Side-chain substitutions in a minibinder against acylphosphatase

The target is an acylphosphatase from Spirochaetota.

Target sequence: MPGSDEPRETAFLALVRGRVQGVGFRYEARSFARALGIRGWIMNLSDGGVETFAEGPQPAILRYQAWLRQGPPGAKVESVDITERAPKGTHTTFTIE

Starting minibinder sequence: MSYEERVAALRRAVEEFIEEARRSGRFDESAYSRIMRGLSPLLAELRERGAERELERLLELLDYFIAFRAAWREAEARR

Predicted complex (target, then binder):
Amino acid sequence: MPGSDEPRETAFLALVRGRVQGVGFRYEARSFARALGIRGWIMNLSDGGVETFAEGPQPAILRYQAWLRQGPPGAKVESVDITERAPKGTHTTFTIE
Amino acid sequence: MSYEERVAALRRAVEEFIEEARRSGRFDESAYSRIMRGLSPLLAELRERGAERELERLLELLDYFIAFRAAWREAEARR
Repeated sequence: MPGSDEPRETAFLALVRGRVQGVGFRYEARSFARALGIRGWIMNLSDGGVETFAEGPQPAILRYQAWLRQGPPGAKVESVDITERAPKGTHTTFTIE
Repeated sequence: MSYEERVAALRRAVEEFIEEARRSGRFDESAYSRIMRGLSPLLAELRERGAERELERLLELLDYFIAFRAAWREAEARR
């Protein structure tokens, strides 16, 4: 029974701005993404922001996006700039880069 | 605190949050964030332990809670 009940795979790239480095953002994001079965990565940018790519079932992706807008307790997320992407299918887990 | 007790406590916290928001007309972002942070590590634990029934229940609760905030924010934007 291929695919009839499976949610659509989606992907996105996001730039997260605010007080988002040095607050456990990447660690908490990895924990949350792995719990949801999402693949991809998250990394600090040299300008103080955070960049993340994620792919997975659409419900899991929406859950991750919602979390990004909140962040962990020490974070102050000021904006999340989301750009839709085609799923790559090449990631096997979620990593910190 | 037992595994099942932690799941039940989070469910009660979400239900209480929603009831208070509806009663008061106010959305407490700090309380929302605190509850969301409690959900994530429990989801990971349930998945690692193969607690499929409780994992499904917690994911359904998470979906509802996310949707509740989204709908609240949509309504705020219209005022």

Every structure here was computed, and each effect on binding comes from a calculation rather than an experiment.

Step 1. Arg47Ile underperformed the starting design in silico. On the binder's helix 2, Arg47 had formed a hydrogen bond to the backbone of target Ala35. Isoleucine is short and branched, with no side-chain donor, and the variant could not be placed on the target with confidence. The loss of arginine's reach and polar tip is a plausible cause. The starting sequence remained the working design.

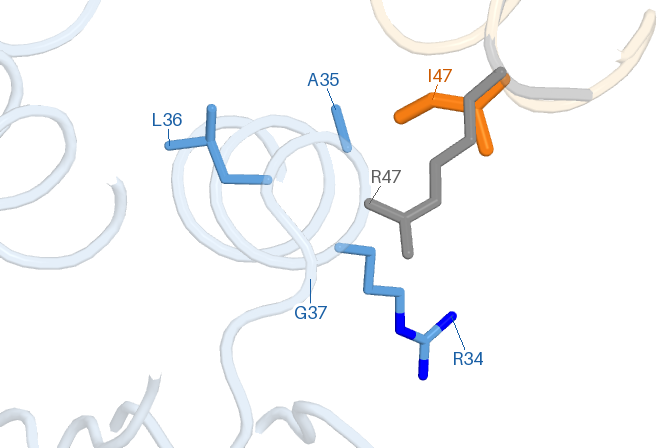
Arg47Ile laid onto the earlier pose near target Arg34, Ala35, Leu36 and Gly37, with the old side chain gray, the new one orange and target residues blue. Each close-up shows one of several predicted models, with close polar atoms joined by dashes; the discussion ignores those that don't recur across predictions.

Step 2. Arg47Tyr was predicted to be deleterious and was not kept. Tyrosine is large and can donate a hydrogen bond, yet no reliable binding pose emerged. Its rigid ring may be unable to present that donor to the backbone of target Ala35 as the flexible arginine had.

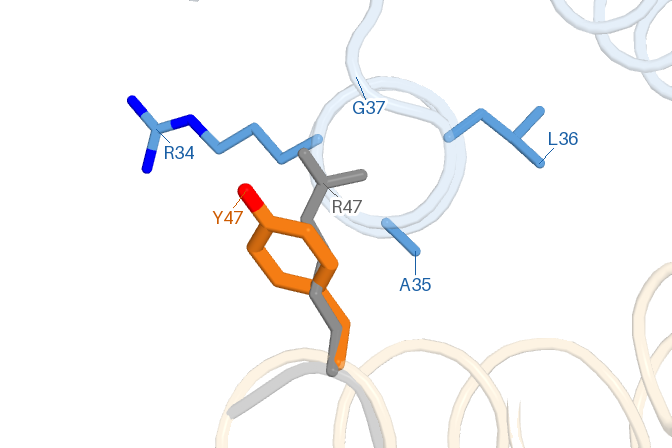
Arg47Tyr laid onto the earlier pose, beside target Arg34, Ala35, Leu36 and Gly37.

Step 3. Arg37Lys+Ala44Leu, both on helix 2, was predicted to be roughly neutral. Arg37 had rested against target Pro73, whereas Lys37 lay against target Glu28 and formed a salt bridge with it. Leu44 met target Ala35, as alanine had. Elsewhere, binder Tyr32 left target Gln70 and binder Leu62 left target Arg63. The gains and losses may have cancelled, and the working design was unchanged.

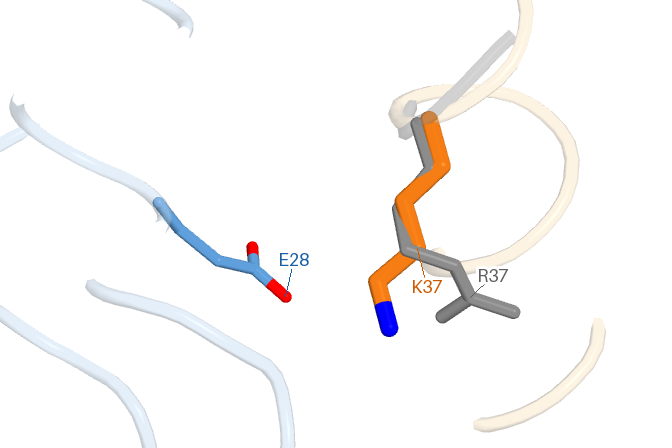
Arg37Lys and target Glu28, with the old binder laid onto the new pose.

Step 4. With Asp63Ile, the binder underperformed the working design in silico. Binder Asp63, on helix 3, had made a salt bridge with target Arg63 (the shared number is a coincidence). Isoleucine offers that positive charge no partner, which probably accounts for the result, although the modelled complex was too uncertain to inspect. The aspartate stayed.

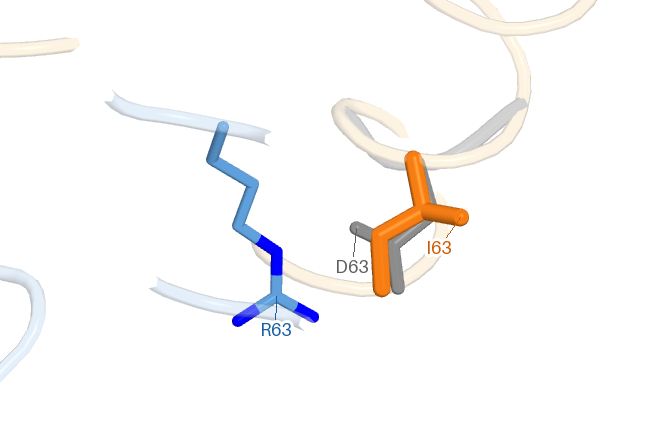
Asp63Ile laid onto the earlier pose, opposite target Arg63.

Step 5. Ser40Leu was predicted to be strongly beneficial. The small, polar serine on helix 2 had touched target Phe32, while leucine spread across target Ser31, Phe32 and Ala35, probably burying more of this largely nonpolar helical surface. The pose also shifted. Binder Glu29, Asp63 and Ile66 gained packing against target Pro73, Arg63 and Phe32, respectively, while binder Tyr32, Arg37 and Leu62 lost theirs against target Gln70, Pro73 and Arg63. Some of the benefit may therefore have come from the new seating. This variant became the working design.

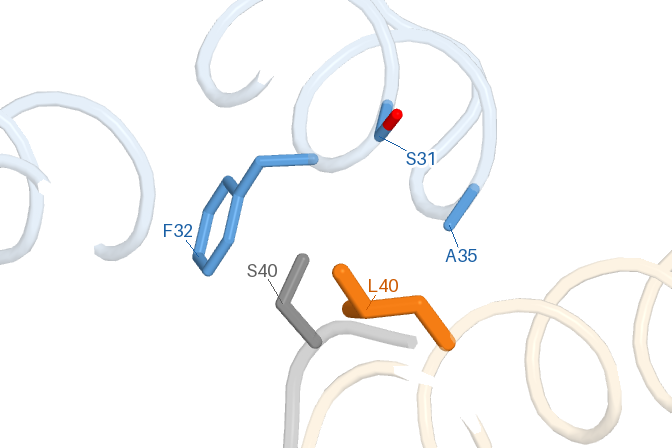
Ser40Leu with target Ser31, Phe32 and Ala35.

Step 6. Leu43Ile outperformed the working design in silico and was carried forward. Both isomers at this helix 2 position only grazed target Ala35 and Leu36, so the local contacts do not explain the gain. Farther away, binder Arg73 acquired a hydrogen bond to the backbone of target Gln70, and binder Leu40 lost contact with target Ser31. The effect may have been indirect.

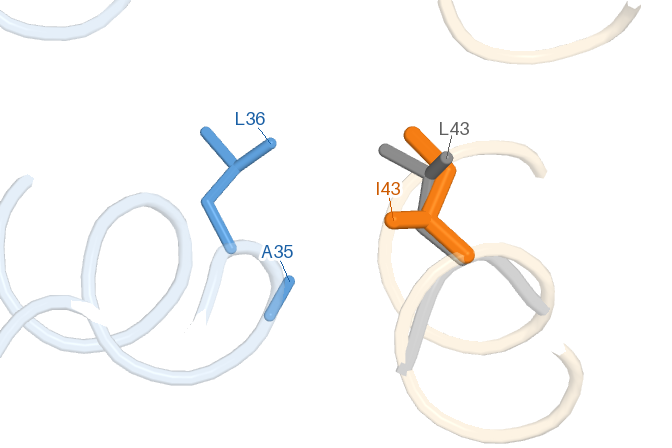
Leu43Ile near target Ala35 and Leu36.

Step 7. Leu59Trp underperformed by a wide margin in silico. Leu59, on helix 3, had lain against target Arg63, and tryptophan kept that contact while reaching target Leu36 and Ala60 as well. Touching more of the target does not guarantee a better fit. The bulky indole may have been hard to accommodate, but the contacts alone do not show why it fared so poorly. Leucine was retained.

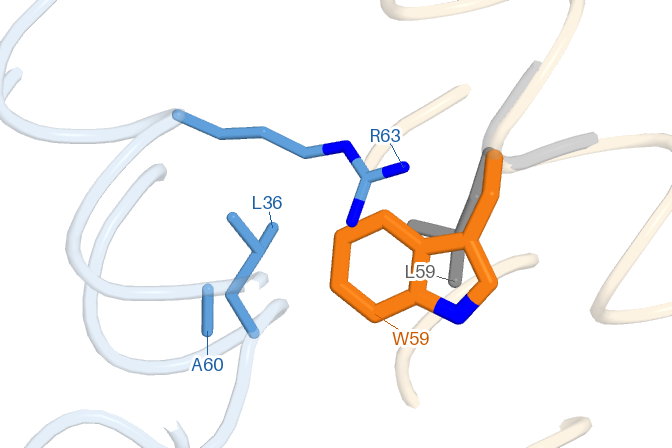
Leu59Trp with target Leu36, Ala60 and Arg63.

Step 8. Leu59Glu+Ala70Tyr, both on helix 3, was predicted to be strongly deleterious and was dropped. Despite its opposite charge, Glu59 formed no salt bridge with target Arg63 and gave up leucine's packing there. Tyr70 contacted target Gln70, as alanine had, but binder Arg73 lost its hydrogen bonds to that glutamine. New packing by binder Leu40 and Ile43, and a hydrogen bond from the binder's Ile66 backbone to target Gln70, did not compensate. Either substitution, or both, could have been responsible.

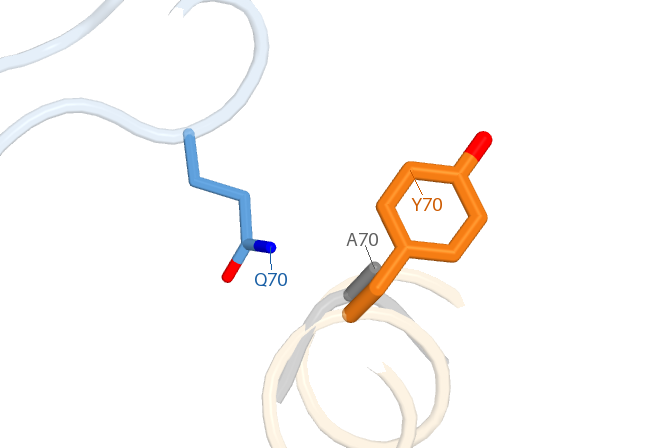
Ala70Tyr beside target Gln70.

Step 9. For Arg47Lys, the predicted effect was strongly deleterious. In the working design, Arg47 now lay along target Leu36, whereas lysine made only glancing contact with target Ala35, Leu36 and Gly37. Both side chains are positive, so charge alone was apparently insufficient. Arginine's longer reach and broad, flat guanidinium group may suit this end of the target helix, a reading that also fits the isoleucine and tyrosine results. Arg47 stayed.

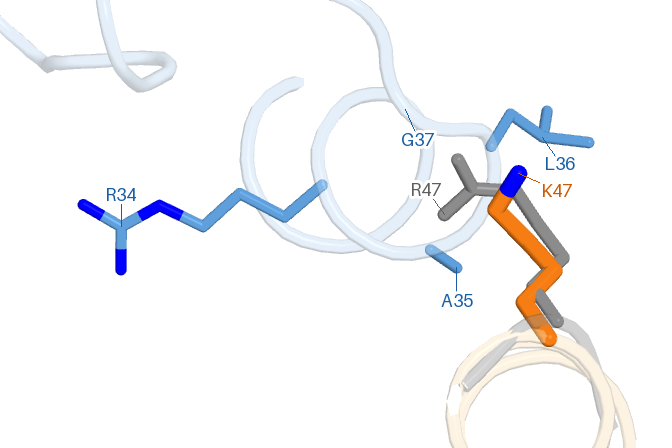
Arg47Lys with target Arg34, Ala35, Leu36 and Gly37.

Step 10. Leu40Phe underperformed the working design in silico. The ring kept leucine's contacts with target Phe32 and Ala35 and added Ser31. Binder Ser33 also reached target Pro73, and binder Arg37 paired with target Glu28. However, binder Met36 came off target Phe32, binder Ala44 came off target Ala35, and binder Arg73 lost a hydrogen bond to target Gln70. The larger side chain seems to have gained contact at its neighbours' expense, and Leu40 was kept.

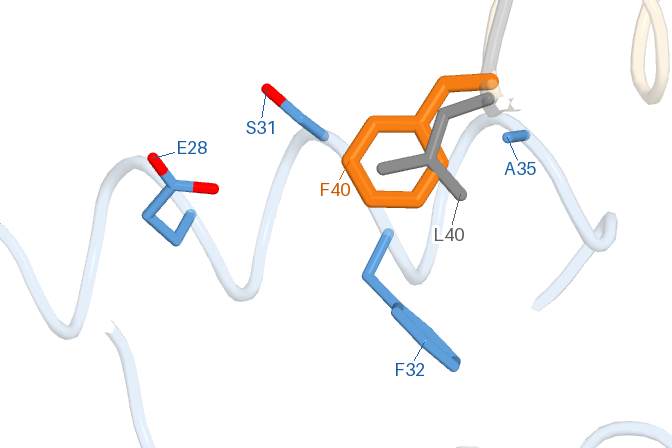
Leu40Phe with target Glu28, Ser31, Phe32 and Ala35.

Step 11. Glu29Tyr+Leu40Glu was predicted to be deleterious and was not adopted. On helix 2, Tyr29 touched target Pro73, as glutamate had. Glu40 formed a hydrogen bond to target Ser31 while still lying over Phe32 and Ala35. Binder Arg69 gained hydrogen bonds to the target backbone at Gln70 and Pro72, and binder Ala70 lost contact with Gln70. Stripping water from a carboxylate to set it on a nonpolar surface is usually costly, so Glu40 is a plausible cause, but it was not tested alone.

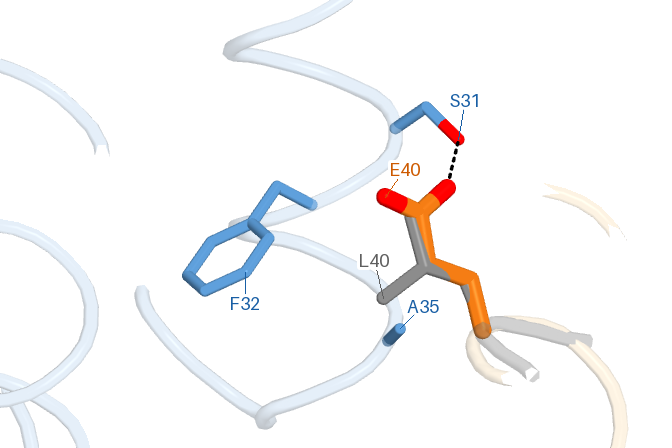
Leu40Glu with target Ser31, Phe32 and Ala35.

Step 12. Leu62Ser+Asp63Ala greatly underperformed in silico, leaving the working design as it was. On helix 3, Leu62 had packed against target Phe32, and Asp63 had both packed against target Arg63 and paired with its charge. The variant had no dependable pose. Removing a hydrophobic side chain together with a charged one may have left this helix poorly anchored, though this step could not separate their contributions.

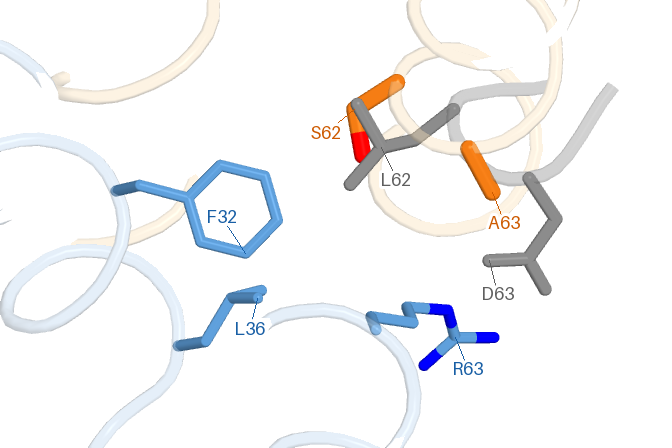
Leu62Ser+Asp63Ala with target Phe32, Leu36 and Arg63.

Step 13. Asp63Ala alone was predicted to be strongly deleterious. Alanine still touched target Arg63, which gained a hydrogen bond with the backbone of binder Leu59, but the salt bridge was gone. Binder Arg73 also lost its bond to the backbone of target Gln70. Together with Asp63Ile, this suggests that the negative charge mattered more than simple contact. It also means that the previous step cannot establish the importance of Leu62. Asp63 was retained.

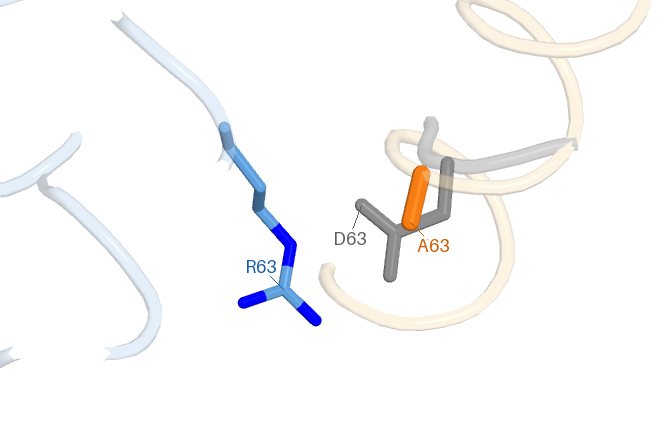
Asp63Ala opposite target Arg63.

Step 14. The Arg47Trp+Asp63Val variant underperformed heavily in silico and was set aside. It replaced both the arginine that lay along target Leu36 and the aspartate that paired with target Arg63, and its position on the target could not be modelled reliably. The result agreed with the single substitutions at these sites, without showing how much each contributed.

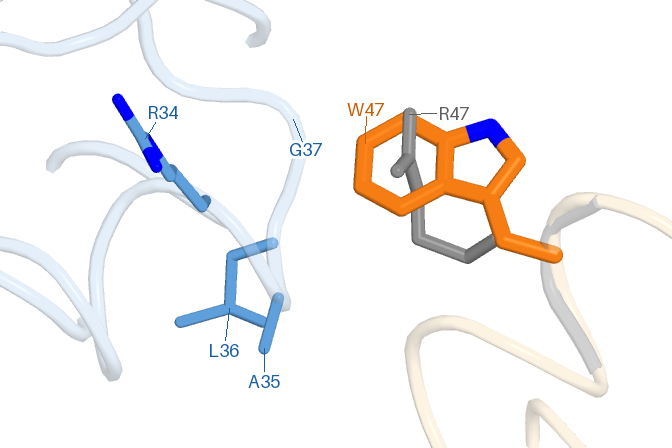
Arg47Trp laid onto the earlier pose, near target Arg34, Ala35, Leu36 and Gly37.

Step 15. Glu29Arg+Arg69Met was predicted to be beneficial, and both substitutions entered the working design. Arg29 preserved the contact with target Pro73. On helix 3, Arg69 had donated a hydrogen bond to the backbone of target Gly71, whereas methionine settled against target Gln70. Binder Phe27, in a loop, now reached target Pro73, and binder Tyr32 gained packing and a hydrogen bond with target Glu28. These additions may have outweighed what was lost at target Gln70, namely packing by binder Ala70 and a hydrogen bond from binder Arg73. Neither substitution can be credited individually.

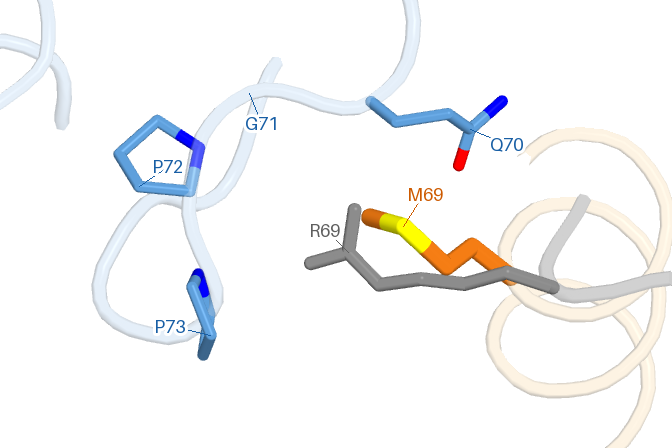
Arg69Met with target Gln70, Gly71, Pro72 and Pro73.

Step 16. Met36Leu+Phe68Ile markedly underperformed the working design in silico and was not kept. Met36, on helix 2, had rested on target Phe32, but leucine contacted target Glu28 instead. Position 68, on helix 3, had no persistent target contact with either side chain. Binder Arg47 and Arg73 gained hydrogen bonds to the target's Arg34 backbone and Gln70, respectively. Reduced cover of Phe32 could explain the decline, as could altered packing within the binder around position 68.

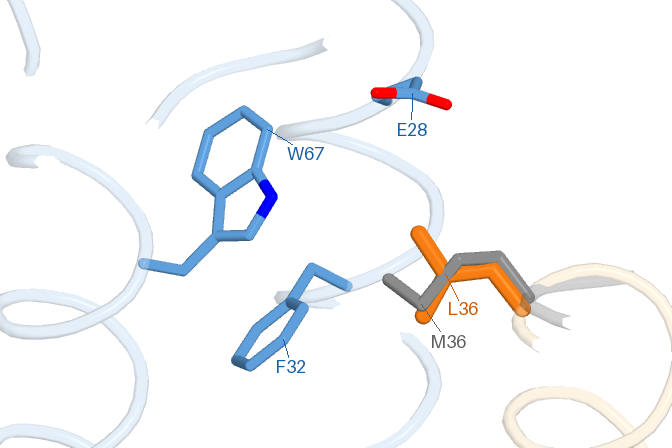
Met36Leu with target Glu28, Phe32 and Trp67.

The best design overall carried Glu29Arg+Ser40Leu+Leu43Ile+Arg69Met. It far outperformed the starting design in silico, and its interface was predicted with confidence.

Final minibinder sequence: MSYEERVAALRRAVEEFIEEARRSGRFDRSAYSRIMRGLLPLIAELRERGAERELERLLELLDYFIAFMAAWREAEARR

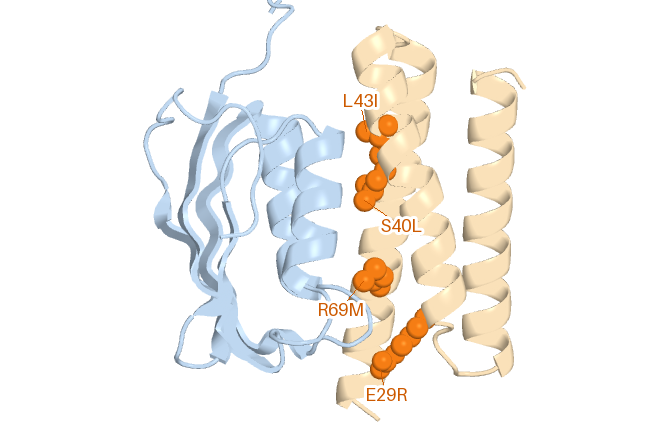
The whole final complex, with the target pale blue, the binder pale orange and the side chains that differ from the start as orange spheres.

Against this target, the predictions favor nonpolar cover over the helical patch around Phe32 and Ala35. In the final model, binder Met36, Leu40, Leu62 and Ile66 gathered on target Phe32, Leu40 and Ala44 covered target Ala35, and Ile66 also reached target Ala66 and Trp67. Position 40 gave the clearest evidence for a medium-sized aliphatic side chain, since leucine ranked far above serine and also above phenylalanine. Just off the patch, isoleucine was preferred to leucine at binder position 43.

Around that core, the predictions favor aspartate at binder position 63 to pair with target Arg63, leucine at 59 to lie against the same side chain, and arginine at 47 beside target Leu36. Toward the target's loop, binder Phe27, Arg29 and Tyr32 met Pro73, binder Met69 met Gln70, and binder Arg73 donated hydrogen bonds to the target backbone at Gln70, Pro72 and Ala75. The evidence there is less direct, because Arg29 and Met69 were tested only as a pair and the others were never varied.

The predictions argue against removing the charge at binder position 63, replacing Arg47 even with lysine, and putting bulky aromatic rings at 40 or 59. Glutamate at 40 or 59 and leucine at 36 are also suspect, although each was seen only alongside another substitution.